Side-chain swaps in an antibody Fv against a Hymenobacter DUF1018 protein

The target is a DUF1018 domain-containing protein from Hymenobacter, possibly just one domain of it: MNPIQPAQLKVLHLLLKECDLVEMKTTLVGSFTSHRATSSKDMTEYEAQCLVDYLKAEHNGRCKKMRGKIIHYLTLLGYVLNDQTPDWRRINEFVKAIGSNNPRKVQLNFLYHSELPKVVSQVEAMYKHEIKRLKP

The starting binder is an antibody Fv: VH: QVQLVQSGAEVKKPGASVKVSCKASGYISTNNYMHWVRQAPGQGLEWMGEIYPLSGQINYNEKFNTRVTMTRDTSTSTVYMELSSLRSEDTAVYYCVLEALDELGLPVTYWGQGTTVTVSS VL: DIQLTQSPSFLSASVGDRVTITCSASTSINYVEWYQQKPGKAPKLLIYTTDKLASGVPSRFSGSGSGTEFTLTISSLQPEDFATYYCHQILNHQSTFGQGTKLEIK

Here is the predicted structure of the unmutated complex.
């Protein structure tokens, strides 16, 4: 059984932080090693991948509300197809182009939980500005 | 660890249709764009279209004038590309491509092994 | 329909050379991606969003540009950099590749 890889250790700690689960690390390591280990360094490569996959799913769930706000404001700003469903290509190209609030220049679903608040604030401000411009 | 496995090689006559499948495995999110890109022998890359599997939204390369149909089956993490009214110039390797993040959170594209489609009379 | 024209189409260079490949768009575009393809292999993403390194790409690769003109630079060419390089863009729901630049060692 191969031990945990350095790259897995880095992504594990990143995801624990993004999920606000740093204080649960020992418990999670225990659960994913059948209570054999308490330190992430003692995990196997397979066990670590299982925990990383679990944390990726948890992180995705935590991001849904803020992603939903970004999508909602952009659809109100006209980022829609003819059937009024969100135009995902336009939305993702906008998100990649928003400058300093997305310095990694990645699409919406690639933003970490910690990166989303500034993007939410930007699109919210755009929407509020557009509403003021249109009101008589 | 992310793998895209495509269906096998096809030999077709002009005027026929071909449907190529691409199954994604590993950590899979339906929120990631999948593309189809082809490469004729000795030629460059040609984008055929994209699908966003979560919504099913599709954008086709207008060159193909509705000859291309893309579909997905989210329950099996599989996307399909069907090319109709085949011509000899459609002879190429067809790749499915996934936009993703690697395990370090850096952008990457994963490419299937390619499907060779040969159109000859 | 946006055309991407790469220059040069063929390039011969020595290990250690600084290499620059250009990508010219027929109209203003937002960004390019750069791909590397070795014979018999699928392409590999090198640069996304004009100037950001993709996963596992050595720092000798860099990208720059805006509007209609974009460049890929290899600061010190290595033997493993033999490949064909493609620029790629998306705008108005249409995606385009350049015709490619084949890089050979002298």

Binder residues are always marked heavy or light and numbered sequentially along each chain; unmarked residues are the target's. All complexes here are models, and every binding outcome is a prediction rather than a measurement.

The site combines helices and loops and is rich in basic side chains. At the start, helical R89 forms salt bridges with heavy E50 and heavy E99, while neighboring W88 lies against heavy CDR-H2. Heavy CDR-H3 reaches F110, and light CDR-L2 meets the loop carrying R104 and K105. Each variant is compared with the baseline, the best design up to that point.

1. Applied together, heavy A100G and heavy L101Y are predicted to be detrimental to binding. Heavy A100 grazes F110 and heavy L101 rests on it. Afterward the Fv sits in a different pose, the glycine has no lasting contact, and the tyrosine lies against M126. Either added bulk or a looser backbone could be responsible, and we keep neither swap.

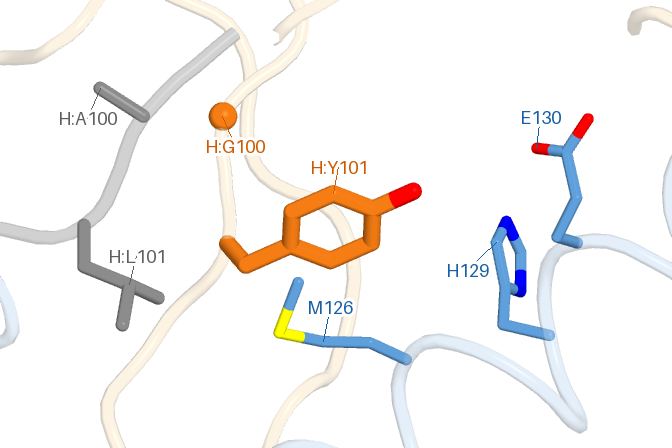
Heavy A100G and heavy L101Y near M126, H129 and E130, with the old binder laid onto the new pose; old side chains are gray, new ones orange and target residues blue. The close-ups each come from a single predicted structure, whose polar contacts are dashed; only those that persist from model to model count as bonds in the text.

2. For heavy E99R, predicted binding is much weaker than the baseline's. The CDR-H3 glutamate pairs with R89, whereas the arginine variant cannot be placed reliably on the target. The likely cause is that the swap both breaks a salt bridge and brings two positive charges together. The glutamate stays.

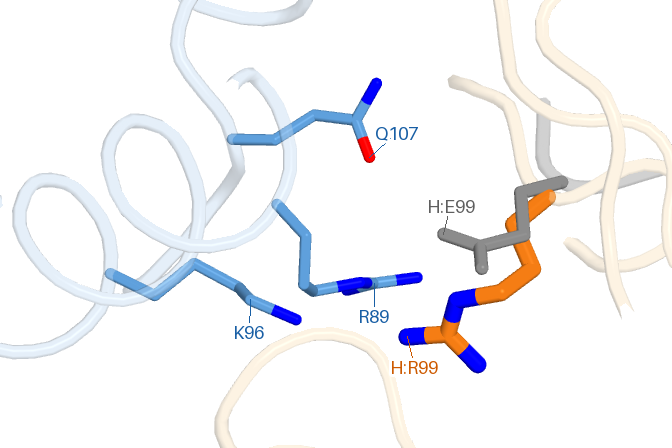
Heavy E99R laid onto the earlier pose, with R89, K96 and Q107.

3. In silico, the affinity of light H93S is on par with the baseline. The CDR-L3 histidine hydrogen-bonds to D87 and leans on D87, R89 and R90, while serine only brushes R89. Heavy N31 gains a hydrogen bond to N109. The histidine's contacts seem dispensable, but the baseline is unchanged.

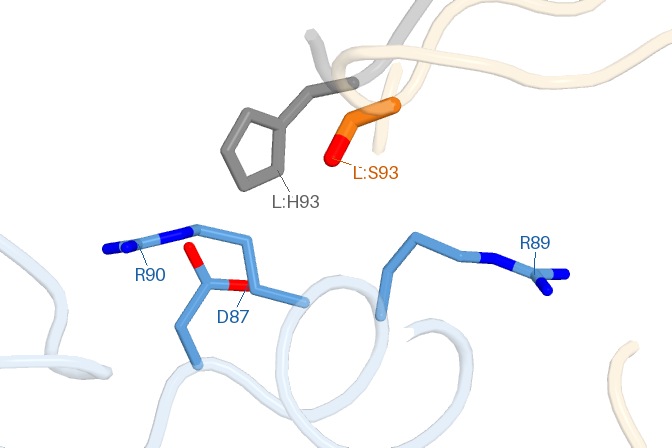
Light H93S with D87, R89 and R90.

4. Light I90L is predicted to hurt binding. In CDR-L3, isoleucine sits against R89, and leucine keeps that contact while also reaching E93. The contacts do not explain the decline, and we retain isoleucine.

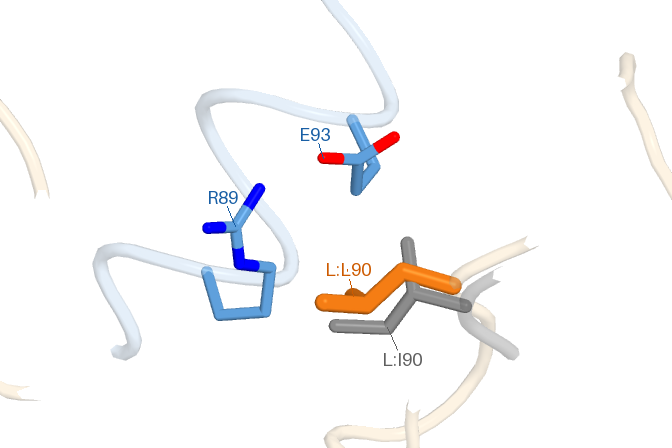
Light I90L with R89 and E93.

5. With heavy Q57R, the computed binding falls far below the baseline. This CDR-H2 glutamine lies against L81 and W88 and hydrogen-bonds to the backbone of P86 and W88. With arginine, no trustworthy pose emerges. A longer, charged side chain probably cannot reproduce the amide's close fit, so glutamine stays.

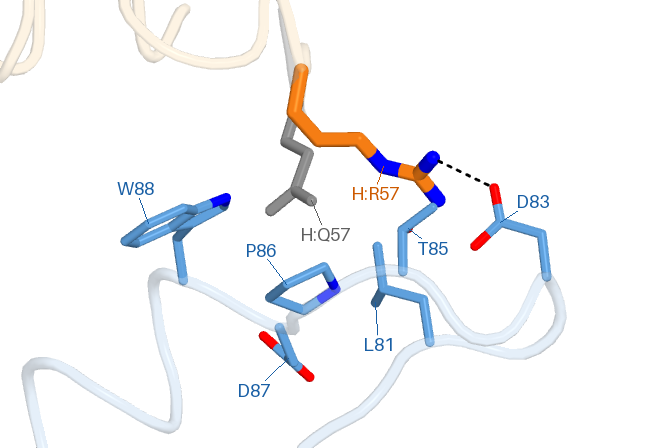
Heavy Q57R with L81, P86, D87 and W88.

6. The modeled affinity of heavy L101A improves on the baseline. Alanine still touches F110, as leucine does. Meanwhile heavy Y33 gains packing on W88, and heavy L104 reaches V11 and makes a backbone hydrogen bond to Y112, although light Y31 loses its packing on K96. The smaller side chain may let CDR-H3 settle closer. This becomes the baseline.

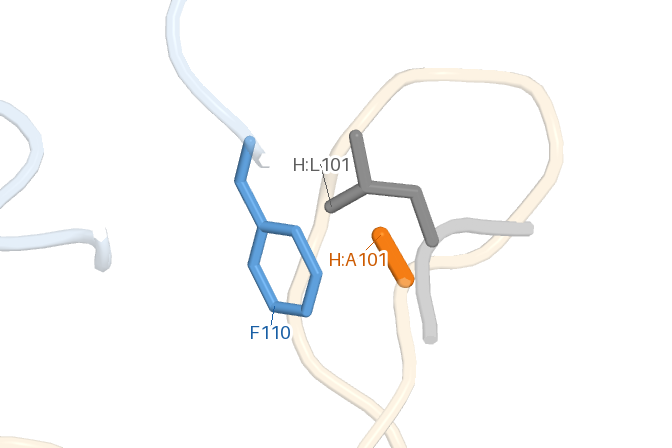
Heavy L101A with F110.

7. Together, heavy G105F and light H93S are predicted to benefit binding. The CDR-H3 glycine offers only backbone hydrogen bonds, to R104 and Y112. Phenylalanine keeps the one to R104 and sets its ring against L15, H59, F110 and Y112. The light-chain serine again gives up the D87 hydrogen bond and barely reaches R89. Since it was neutral alone on an earlier baseline, the ring filling a largely hydrophobic patch is the likelier source of the gain. Both swaps carry forward.

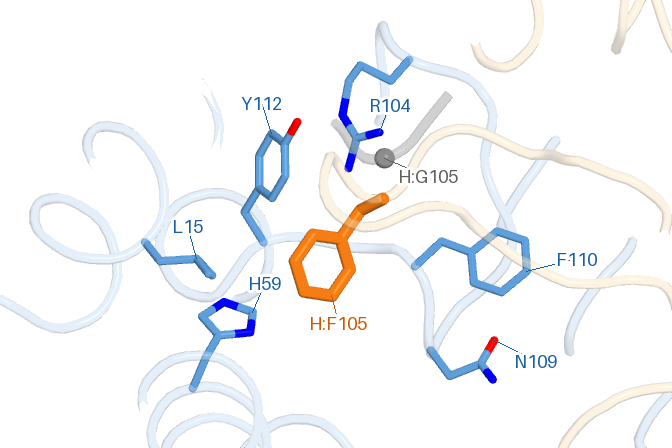
Heavy G105F with L15, H59, R104, F110 and Y112.

8. For heavy Y52F, predicted binding is essentially unchanged. Both rings pack against W88, which suggests that the aromatic surface does the work here and the hydroxyl adds little. The baseline keeps tyrosine.

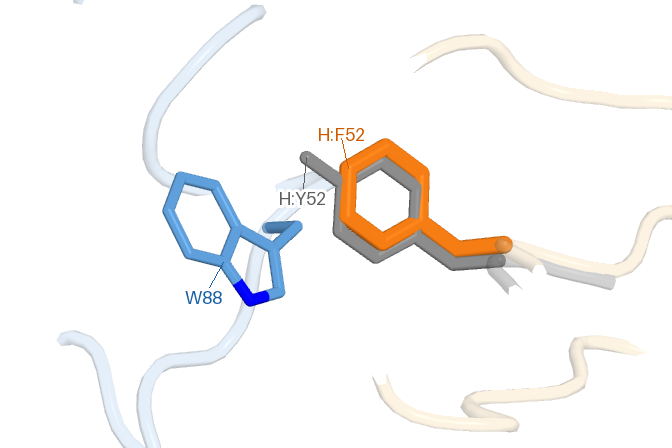
Heavy Y52F with W88.

9. In silico, heavy L104A binds about as well as the baseline. Leucine covers K10 and V11; alanine loses both but preserves the backbone hydrogen bond to Y112. That side-chain packing apparently contributes little, though leucine remains in place.

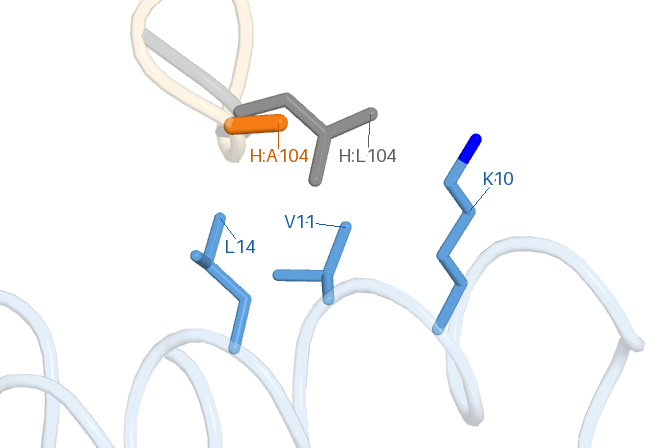
Heavy L104A with K10, V11 and L14.

10. On this baseline, heavy A101W is predicted to be detrimental. Tryptophan extends alanine's F110 contact to N109, and heavy Y33 gains a hydrogen bond to N92, but heavy N31 loses its backbone hydrogen bond to N109. As alanine also outperforms leucine here, space is probably tight. Alanine stays.

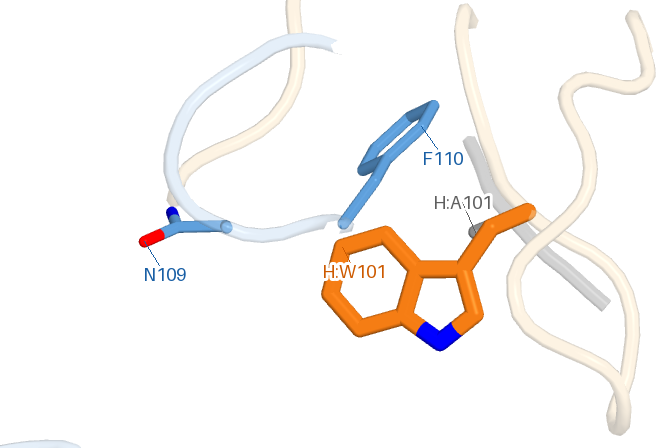
Heavy A101W with N109 and F110.

11. Heavy P107I leaves computed binding roughly where it was. The CDR-H3 proline rests on V106 and F110, and isoleucine adds Q107. Heavy E99 switches its salt bridge from R89 to K96, heavy Y33 trades W88 packing for a hydrogen bond to N92, heavy L54 meets W88, and heavy N31 loses its backbone bond to N109. These exchanges seem to cancel, and we keep proline.

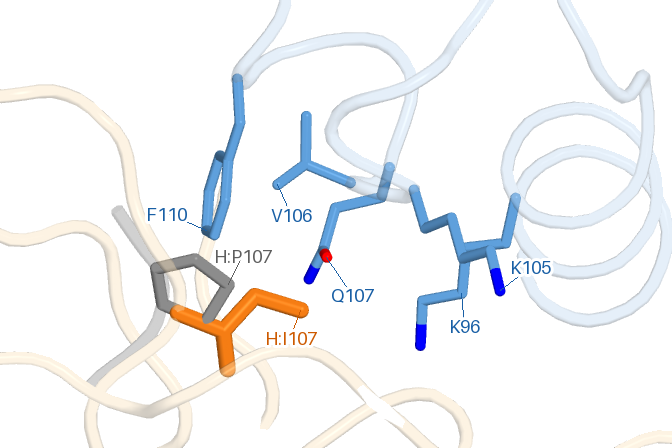
Heavy P107I with K96, V106, Q107 and F110.

12. The modeled affinity of light Y48R with light I90L is similar to the baseline's. The framework tyrosine bonds to the R104 backbone and packs on V106; arginine loses the packing but bonds to the backbone of both R104 and K105. Light T49 loses its hydrogen bond to K105, and light D51 its salt bridge. The leucine again adds E93 to the R89 contact. It was unfavorable alone earlier, but the baseline has changed, so we cannot assume arginine compensates. Neither is adopted.

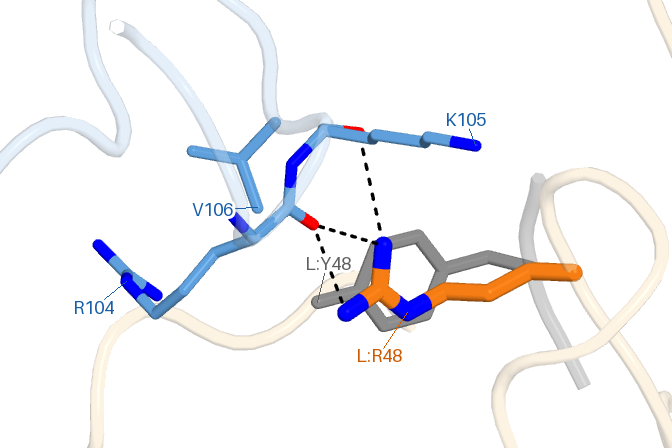
Light Y48R with R104, K105 and V106.

13. Heavy N32S combined with heavy Y52F is predicted to be neutral. In CDR-H1, asparagine and serine both merely skim N109 and F110, while phenylalanine preserves tyrosine's W88 contact. Heavy Y33 picks up a hydrogen bond to N92, to no evident advantage. The baseline stands.

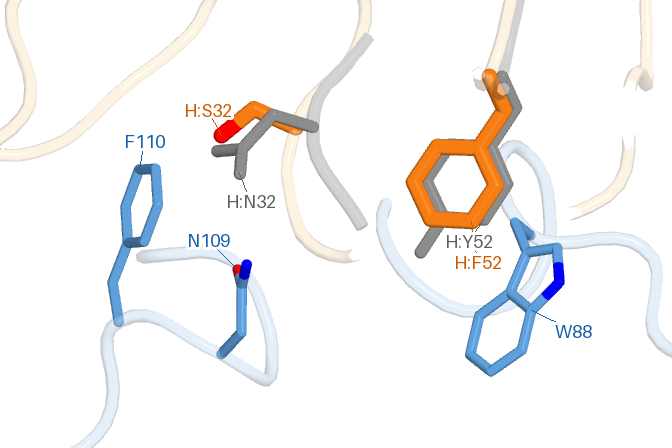
Heavy N32S and heavy Y52F with W88, N109 and F110.

14. For heavy S55G, the prediction is again little change. This CDR-H2 serine only grazes W88, and glycine makes no persistent contact, so there is presumably little to lose. Serine is retained.

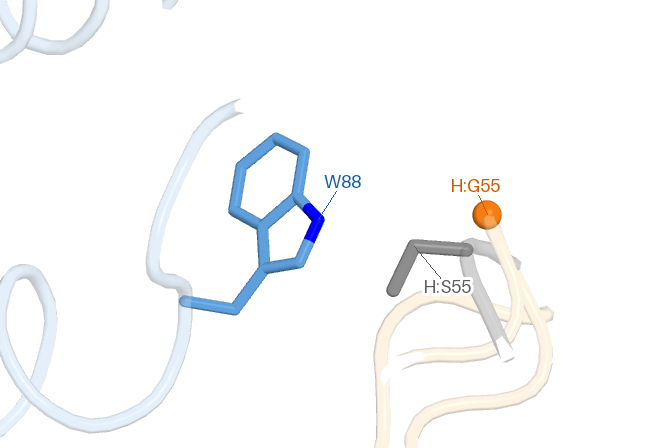
Heavy S55G with W88.

15. In silico, heavy N31D with light I90T roughly matches the baseline's affinity. Aspartate keeps asparagine's backbone hydrogen bond to N109 and adds a side-chain one, and threonine, like isoleucine, packs on R89. Light Y31 loses its hydrogen bonds to E93 and K96, while light E33 pairs with K96 and the backbones of light N92 and light S93 bond to E93. One polar network seems to replace another of similar value, and neither swap is kept.

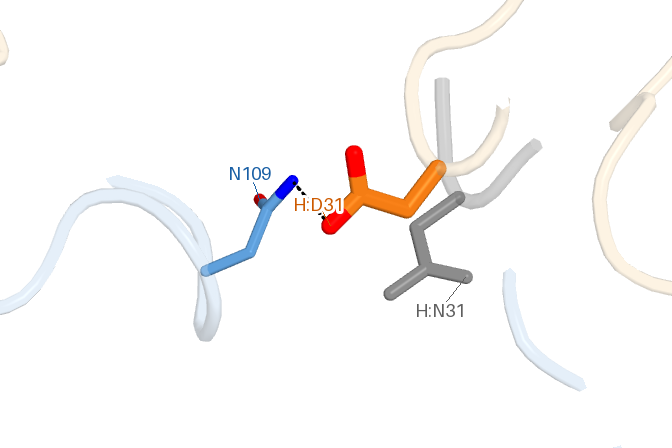
Heavy N31D with N109.

16. Heavy L106W is predicted to benefit binding. The CDR-H3 leucine hardly reaches R104, whereas tryptophan packs against it, and heavy L104 gains contact with L14. A broad indole ring suits arginine, plausibly through a cation–π interaction. This variant becomes the baseline.

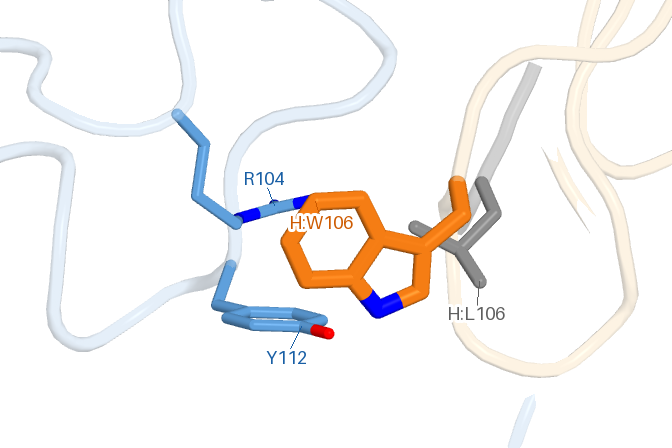
Heavy L106W with R104 and Y112.

The best design overall carries heavy L101A, heavy G105F, heavy L106W and light H93S. It is predicted to bind far better than the starting Fv, with a confidently modeled interface.

Its sequence is: VH: QVQLVQSGAEVKKPGASVKVSCKASGYISTNNYMHWVRQAPGQGLEWMGEIYPLSGQINYNEKFNTRVTMTRDTSTSTVYMELSSLRSEDTAVYYCVLEAADELFWPVTYWGQGTTVTVSS VL: DIQLTQSPSFLSASVGDRVTITCSASTSINYVEWYQQKPGKAPKLLIYTTDKLASGVPSRFSGSGSGTEFTLTISSLQPEDFATYYCHQILNSQSTFGQGTKLEIK

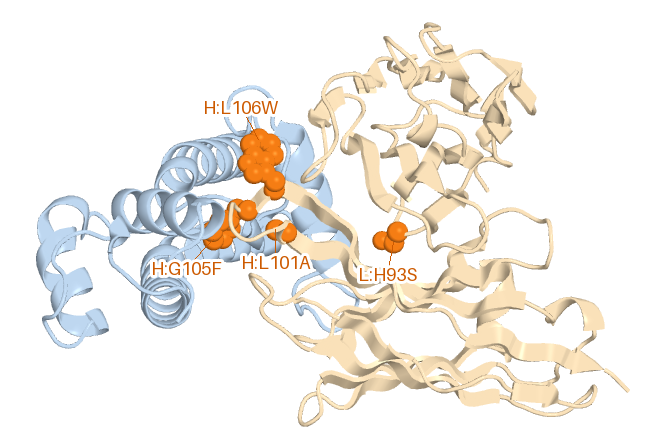
The whole final complex, with the target pale blue, the binder pale orange and side chains that differ from the start as orange spheres.

For this target, the predictions favor acidic partners for the basic residues and aromatic rings in selected places. R89 pairs with glutamates at heavy 50 and heavy 99, and K105 with aspartate at light 51. W88 is surrounded by heavy Y33, a tyrosine or phenylalanine at heavy 52, and a glutamine at heavy 57 that bonds to its backbone. CDR-H3 does best with a small residue at heavy 101 beside F110, phenylalanine at heavy 105 against H59, F110 and Y112, and tryptophan at heavy 106 against R104.

The models tolerate smaller side chains at heavy 55, heavy 104 and light 93, and isoleucine at heavy 107. They argue most strongly against arginine at heavy 57 or heavy 99, and also against bulk at heavy 101 and leucine on its own at light 90. Extra contacts alone do not ensure better predicted binding; the side chain has to suit the space and chemistry it meets.